Side-chain replacements in a minibinder against a DinB family protein

The target is a DinB family protein from a Chloroflexota bacterium.

Target sequence: MTTRAELIQQLDAAYEDYRSAVAGLDEPHFDKKWLAGQWGAREITAHITGWLGTLAGGLERMSRGEKPAPEGEDWTVPDPYNATFASHAKGKKHAQILEELEHGMDSFKKAAMMVPEERYGDGKTANRIFDGAGIEHFAEHAAVIRLWRNREGI

Starting binder sequence: SMTLKERLAAINEARIERLEEKIADDPDNEIFKGSAEMAKASLAILDGTKTLDDLFDLIEETPVDPDLAATLLVDMAAYEKEQREKQ

The predicted pose of the binder on its target:
């Protein structure tokens, strides 16, 4: 059974993998849009930060005995959330966007510690939040960025 | 057990079916249409009539869900890698 500490270790490893995937990109390459004509590394990073923050809020609500999503929110329809989160990159330098990702990681991990250990385990909501906010999310986007960089020769 | 090709074909055929239902329900939604087009292009890669570069080119020009686009690129890259290693 995967423990809270093991989930945090997996999340940290996925974060470091993502950071290695974007490492060495200069500002123009960080800014280039190549994913669905709308997104590049800048937008990909910002939307991960957005989900980390949103799902940190979900964990905080769970620690109070509430449902993760606030009333009226439907996180199973991600498009409007993704568009909003990607827009948060506007006007920021790539270093600030990466700093905000790091702060999102810290906030998420802090929220995860508010949820008691017994709420973690295979098939439990907190485990799915770790996967969706971070572990799987970082892994997939790290992979697609590496594919793009290989195609570009960078 | 299913091959990678068989799994990816089944996933994308199911994906297209669900997207066509969404398009019927919301026929002006260009994201659903573009997403279906990319899933069909992925089937063409499995079929040997398109390449990963073709998918990258189409994704750059087509409105599509960016998370789906990432998934398709990663899946088709894994398929092409498998084909190269069988040589």

All structures and outcomes here are model predictions, and none has been checked by experiment.

The starting binder is our first reference, the design against which a candidate is judged. We begin with A70→Y in the binder's fourth helix, where alanine rests against target V144. Against the target, this replacement is predicted to make for a much worse binder. The model finds no reliable way to seat the candidate, so there are no new contacts to read. A large aromatic ring probably overfills the space that suits a methyl group. A70 stays.

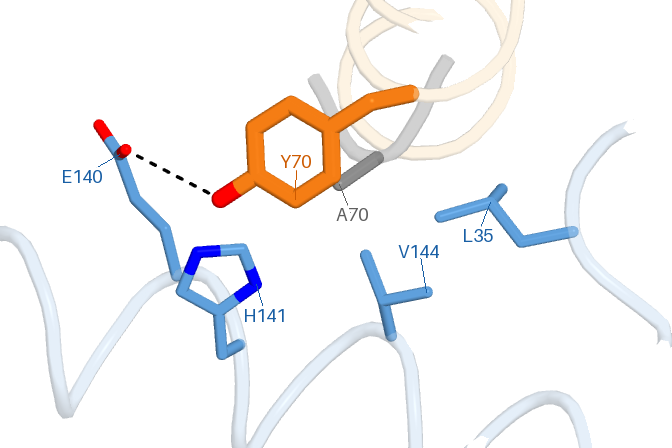
Binder A70→Y beside target L35, E140, H141 and V144, with the old side chain gray, the new one orange and target residues blue. In every panel, a dashed line is a polar contact in that particular model; only those that persist from model to model count as bonds in the text.

The next candidate combines D53→L and E60→G in the third helix. Both original acids form salt bridges with target R151, and E60 also lies against target W34. The model suggests that the pair leaves affinity far lower than before. The binding arrangement becomes uncertain. Lost charge pairing could be responsible, as could glycine's tendency to loosen a helix, but we cannot separate the replacements. Both are dropped.

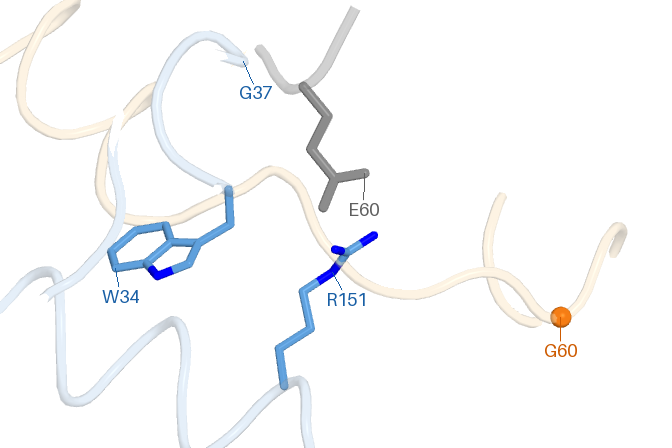
Binder E60→G, overlaid on the reference pose, near target W34, G37 and R151.

Now take D53→S with I59→N. Binder D53 pairs with target R151, while I59, also in the third helix, packs against target L35. As far as predicted binding goes, the combination is strongly detrimental. Again no dependable pose emerges. Serine gives up a charge and asparagine puts a polar amide where a hydrophobic contact was, so either could do the damage. The reference stands.

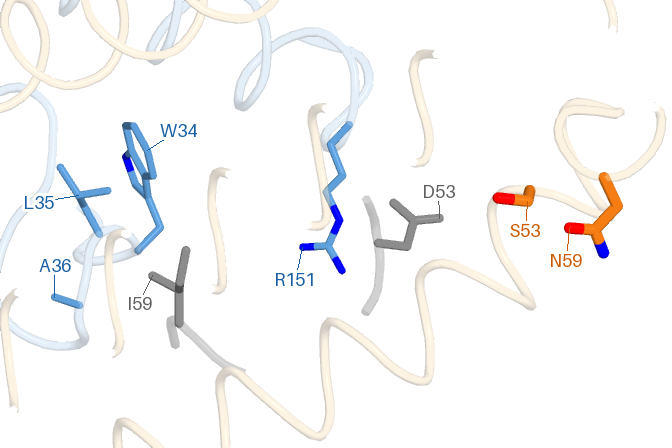
Binder I59→N and D53→S, overlaid on the reference pose, with target W34, L35, A36 and R151.

V64→T lies in the loop between the binder's third and fourth helices, where valine touches target A36. Against the target, it makes for a better binder in the model. Threonine keeps that contact, and binder T62 gains a backbone-to-backbone hydrogen bond with target G37. Threonine has valine's branched shape with a hydroxyl in place of a methyl, which may help this loop settle against the target's loop. The candidate becomes the reference.

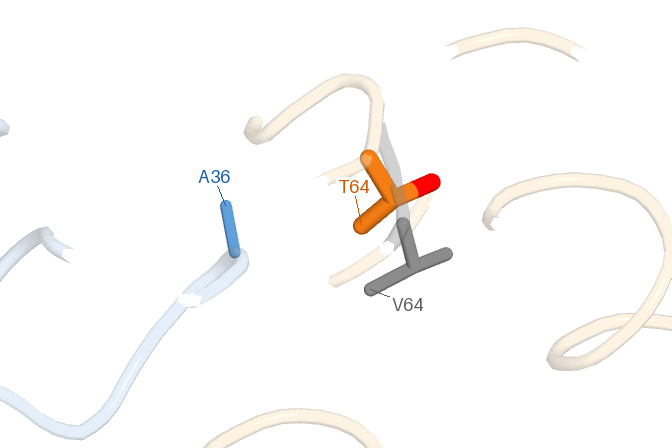
Binder V64→T next to target A36.

Consider F56→Q in the third helix. The phenylalanine nestles among target W34, L147, W148 and R151. The model suggests that glutamine leaves affinity lower than before. Of those partners only R151 remains, and packing is also lost along the binder's fourth helix, at P66, A69 and V74. A flexible polar chain is presumably a poor substitute for a nonpolar ring in this largely hydrophobic site. We keep F56.

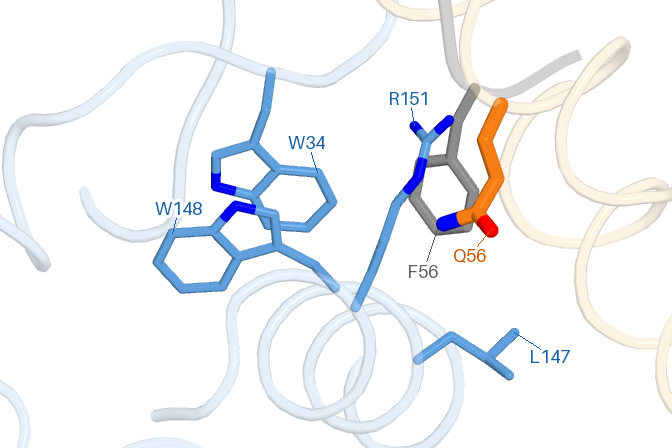
Binder F56→Q among target W34, L147, W148 and R151.

Another candidate joins D53→L to D65→V. Binder D53 bridges to target R151, whereas the loop residue D65 sits near a like charge, target D79. For binding, the pair is computed to be severely detrimental, and the model cannot place the binder with confidence. Any relief from repulsion at position 65 seems insufficient to offset other losses, although the effect of D65→V alone remains unknown. Neither is retained.

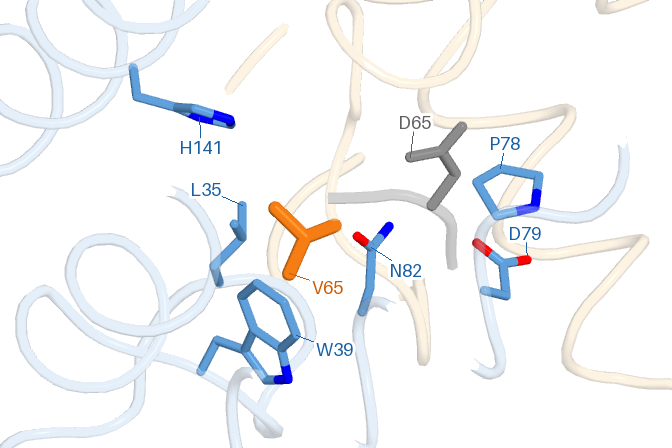
Binder D65→V near target L35, W39, P78, D79, N82 and H141.

D53→V alters only the aspartate that pairs with target R151. Against the target, the expected result is a worse binder. Valine hardly reaches the arginine, the backbone bond from binder T62 to target G37 disappears, and binder P66 leaves target N82. This isolated replacement suggests that the negative charge matters, consistent with the setbacks in the earlier pairs that remove it. D53 stays.

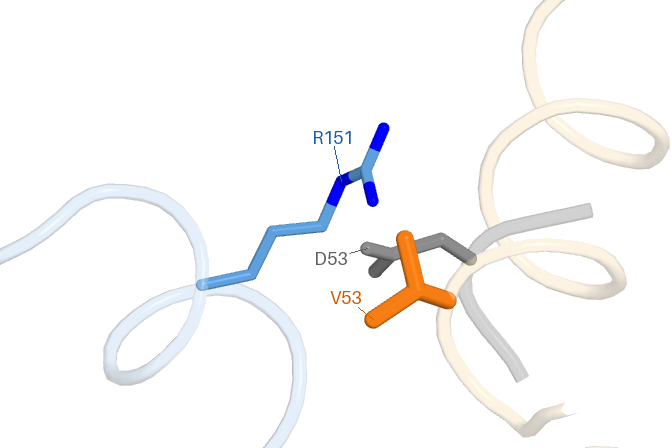
Binder D53→V opposite target R151.

With P66→E we move to the start of the fourth helix, where proline contacts target A36, W39 and N82. The model suggests that this leaves affinity lower than before. Glutamate still touches A36 and W39 and adds a hydrogen bond to W39. Binder D67, however, trades its bond to target H137 for one to N82, and binder T62 loses its bond to target G37. Proline's rigidity probably positions its neighbours, so it is kept.

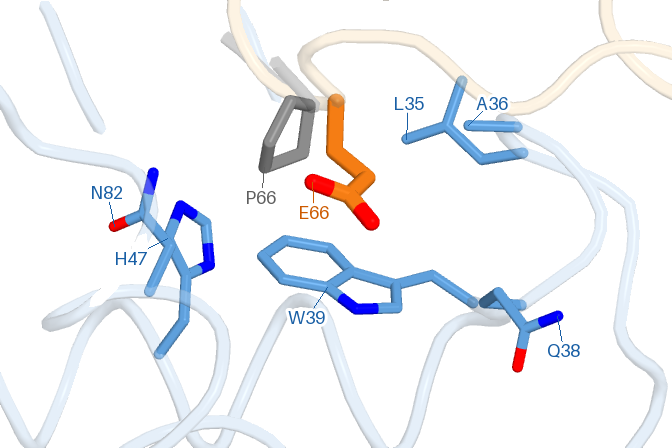
Binder P66→E with target L35, A36, Q38, W39, H47 and N82.

A69→P falls a little further into that helix, at an alanine that meets target L35. As far as binding goes, the modelled effect is very detrimental. Proline still meets L35, and binder D65 and D67 gain hydrogen bonds to target N82, but binder T62, T64 and P66 lose their holds on target G37, A36 and N82 respectively. Proline lacks a backbone NH and may distort the helix here, displacing the preceding loop. A69 remains.

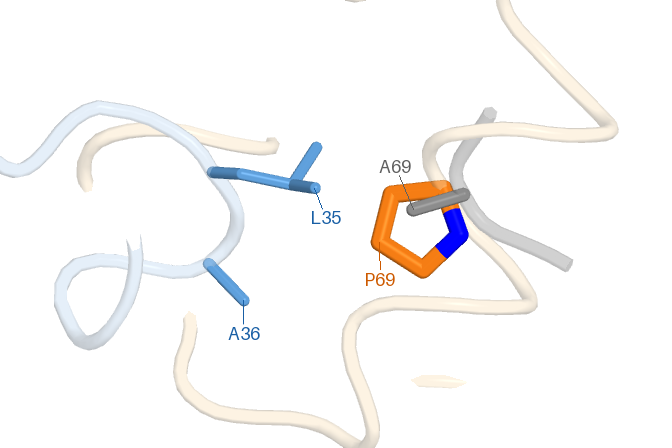
Binder A69→P beside target L35 and A36.

Next comes E60→W in the third helix. In the current reference, this glutamate simply lies against target W34. The prediction is that tryptophan makes for a far worse binder. It also touches W34, and binder T64 gains a hydrogen bond to target Q38, but the bonds from binder T62 to target G37 and from binder D67 to target H137 are lost. The bulky ring plausibly pushes the neighbouring loop out of register. It is discarded.

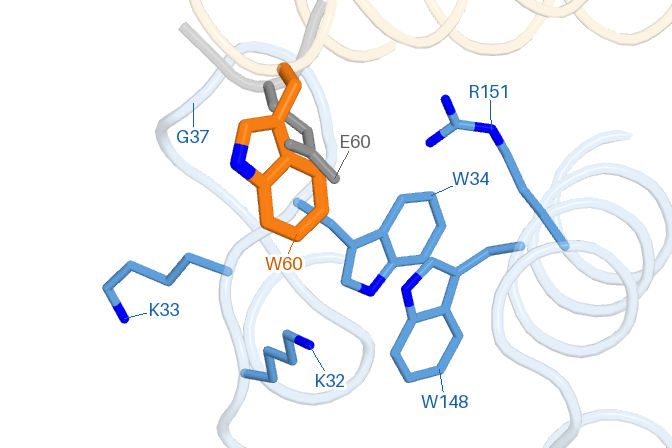
Binder E60→W near target K32, K33, W34, G37, W148 and R151.

P66→L returns to the proline that rests on target A36, W39 and N82. The model puts affinity lower than before. Leucine packs against target L35, W39, H47 and H141, while binder D67 loses its hydrogen bonds to target H47, H137 and H141 and ends up near the like charge of E140. The added hydrophobic contact apparently comes at the expense of a more valuable polar network. The reference is unchanged.

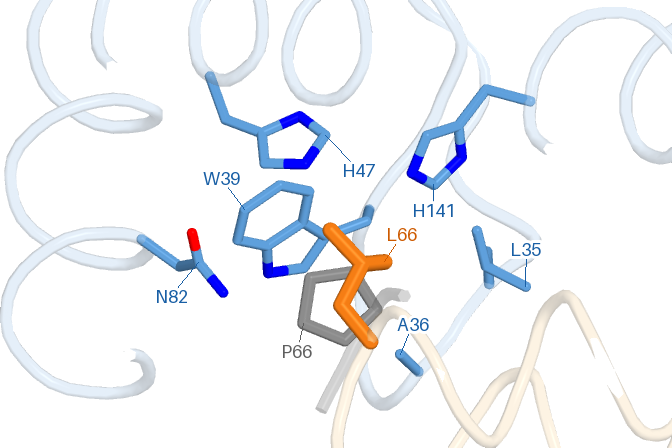
Binder P66→L among target L35, A36, W39, H47, N82 and H141.

F56→Y adds a hydroxyl to the ring that sits among target W34, L147, W148 and R151. For predicted binding, this is detrimental. Like glutamine, tyrosine retains only R151. Binder D57 also loses its salt bridge to that arginine, and binder I59 slips from target L35 toward A36. The site seems to need a ring without a polar tip, so phenylalanine stays.

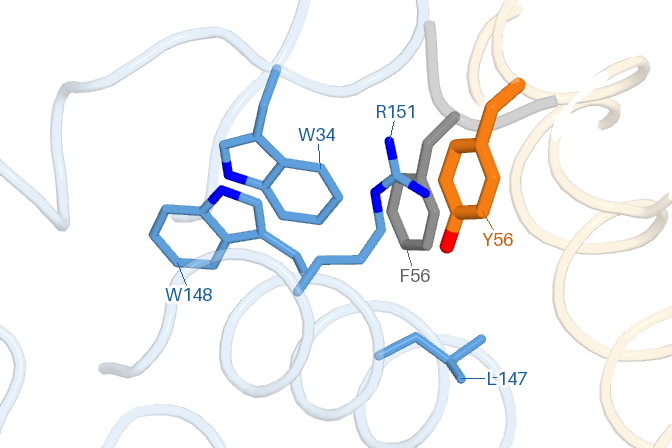
Binder F56→Y with target W34, L147, W148 and R151.

D67→E lengthens the fourth-helix acid that hydrogen-bonds to target H47, H137 and H141. Against the target, it makes for an essentially unchanged binder in the model. Glutamate preserves those bonds and adds packing on target W39 and H47, but it approaches the negative E140, and binder I59 and T62 lose backbone bonds to the target's loop. Gains and losses may roughly cancel. We continue with D67.

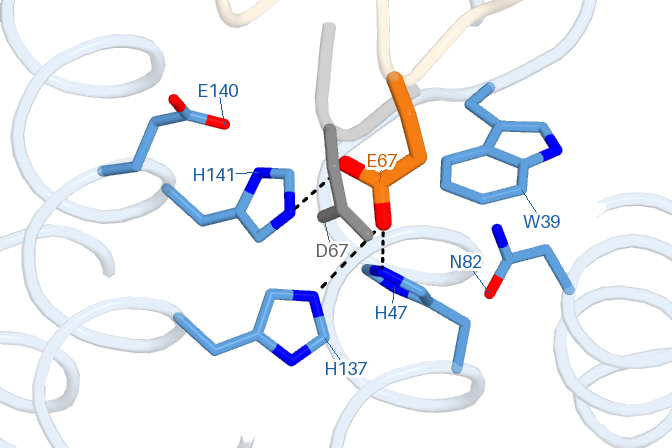
Binder D67→E near target W39, H47, N82, H137, E140 and H141.

P66→N puts a small amide in place of the proline touching target A36, W39 and N82. The model suggests that affinity ends up much lower than before. Asparagine holds only W39, binder T62 loses its bond to target G37, and binder A69 leaves target L35. As with glutamate and leucine, losing the ring likely unsettles the start of the helix, though the contacts do not clearly explain the larger drop. P66 is retained.

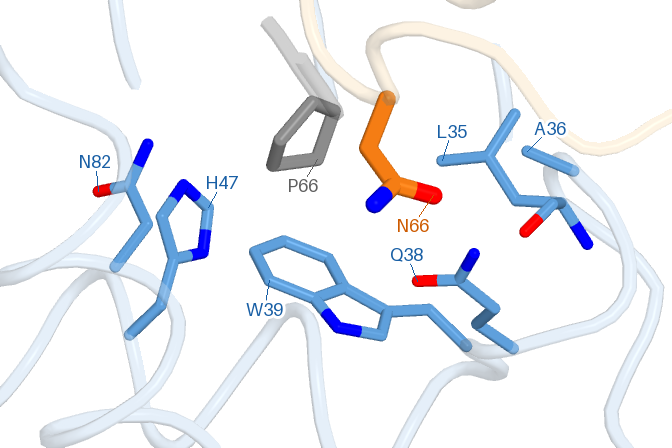
Binder P66→N with target L35, A36, Q38, W39, H47 and N82.

Now combine E60→A and A70→L, at binder residues that touch target W34 and V144 respectively. As far as binding goes, the pair is predicted to be beneficial. The binder shifts, A60 has no persistent partner, and L70 reaches target L35, W39, I44 and H141. Binder P66 and D67 gain packing, while I59 and T62 lose backbone bonds to the target's loop. This comparison alone cannot say which replacement helps. Both enter the new reference.

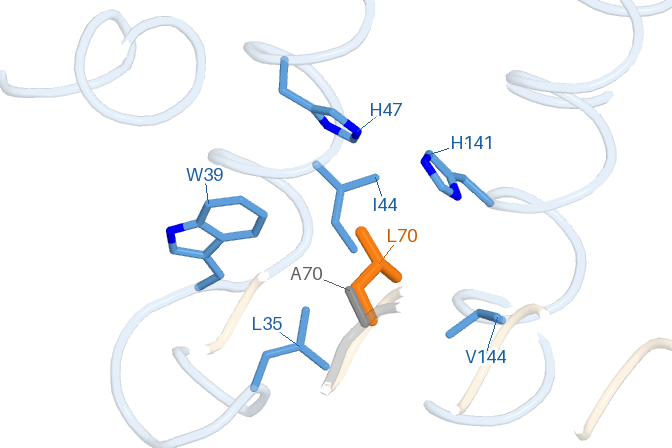
Binder A70→L, with the previous binder overlaid on the new pose, near target L35, W39, I44, H47, H141 and V144.

L70→A then removes the leucine lying against target L35, W39, I44 and H141, while keeping A60. Against the target, it makes for a better binder by the model's estimate. The pose shifts again: A70 returns to target V144, binder I59 regains backbone bonds to target A36 and G37, and I31 in the binder's second helix meets target D79. A small residue at 70 seems to allow closer seating against the target's loop.

This candidate becomes the reference. It differs from the V64→T design only by E60→A, so that replacement earns the credit for the earlier gain. Alanine may suit position 60 because it is compact and, unlike glycine, favors a helix.

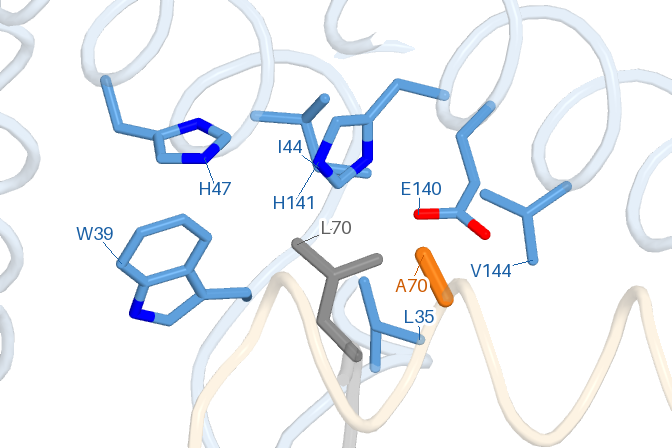
Binder L70→A among target L35, W39, I44, H47, E140, H141 and V144.

Consider D67→N together with A70→Y. Binder D67 bonds to target H47, H137 and H141, and A70 rests on target V144. The model suggests that the pair leaves affinity far lower than before. In a shifted pose, N67 abandons the histidines for target W39 and D79. Y70 packs on target L35, W39, I44, H47 and H141, hydrogen-bonding to H141, while binder I59 loses its backbone bonds to the target. Tyrosine's earlier result points to crowding, so we cannot tell what the lost charge costs. Both are rejected.

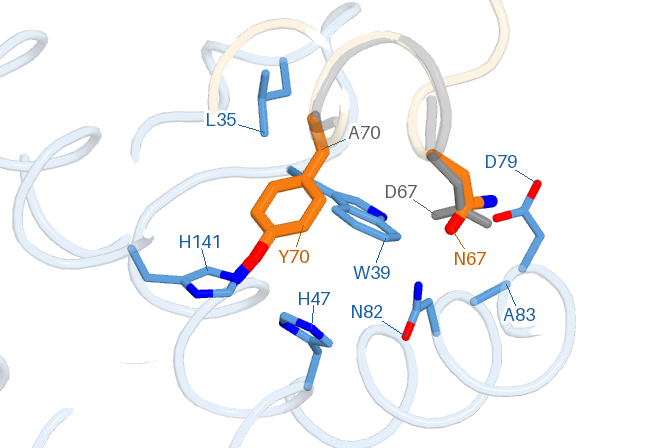
Binder A70→Y and D67→N, with the previous binder overlaid on the new pose, near target L35, W39, H47, D79, N82, A83 and H141.

The best design overall carries E60→A and V64→T, and is predicted to bind far better than the starting binder, with a confidently modelled interface.

Final binder sequence: SMTLKERLAAINEARIERLEEKIADDPDNEIFKGSAEMAKASLAILDGTKTLDDLFDLIAETPTDPDLAATLLVDMAAYEKEQREKQ

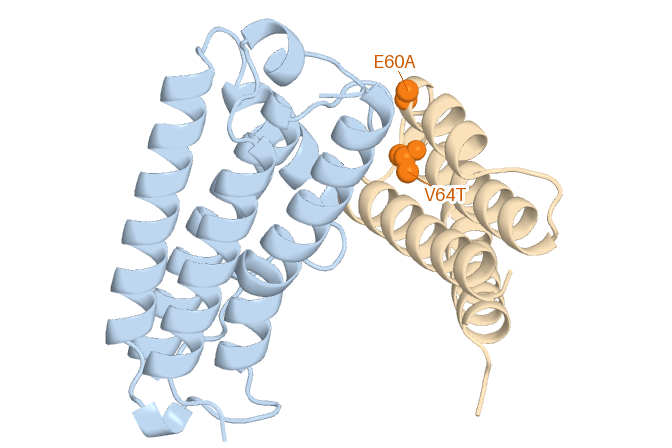
The final complex, with the target pale blue, the binder pale orange and side chains that differ from the start as orange spheres.

What does this target want? In the binder's third helix, the predictions favor phenylalanine at 56, among target W34, L147, W148 and R151, and an acid at 53 to pair with R151, which binder D57 also engages. They favor alanine at 60, beside target W34, and threonine at 64. The best design also keeps I59 against target L35 and uses the backbone of binder I59 and T62 to bond with the target's A36–G37 loop.

In the fourth helix, the predictions favor proline at 66, an aspartate or glutamate at 67 facing target H47, H137 and H141, and alanine at 69 and 70. Binder T71 bonds to target E140, and L73, V74 and A77 cover the patch formed by target A143, V144 and L147, though these positions are not varied here.

The predictions argue against polar groups at 56, losing the charge at 53, proline at 69, and bulky side chains at 60 or 70. Here, extra contact from one side chain often coincides with lost hydrogen bonds nearby, so the favored residues are those that let the whole interface stay seated.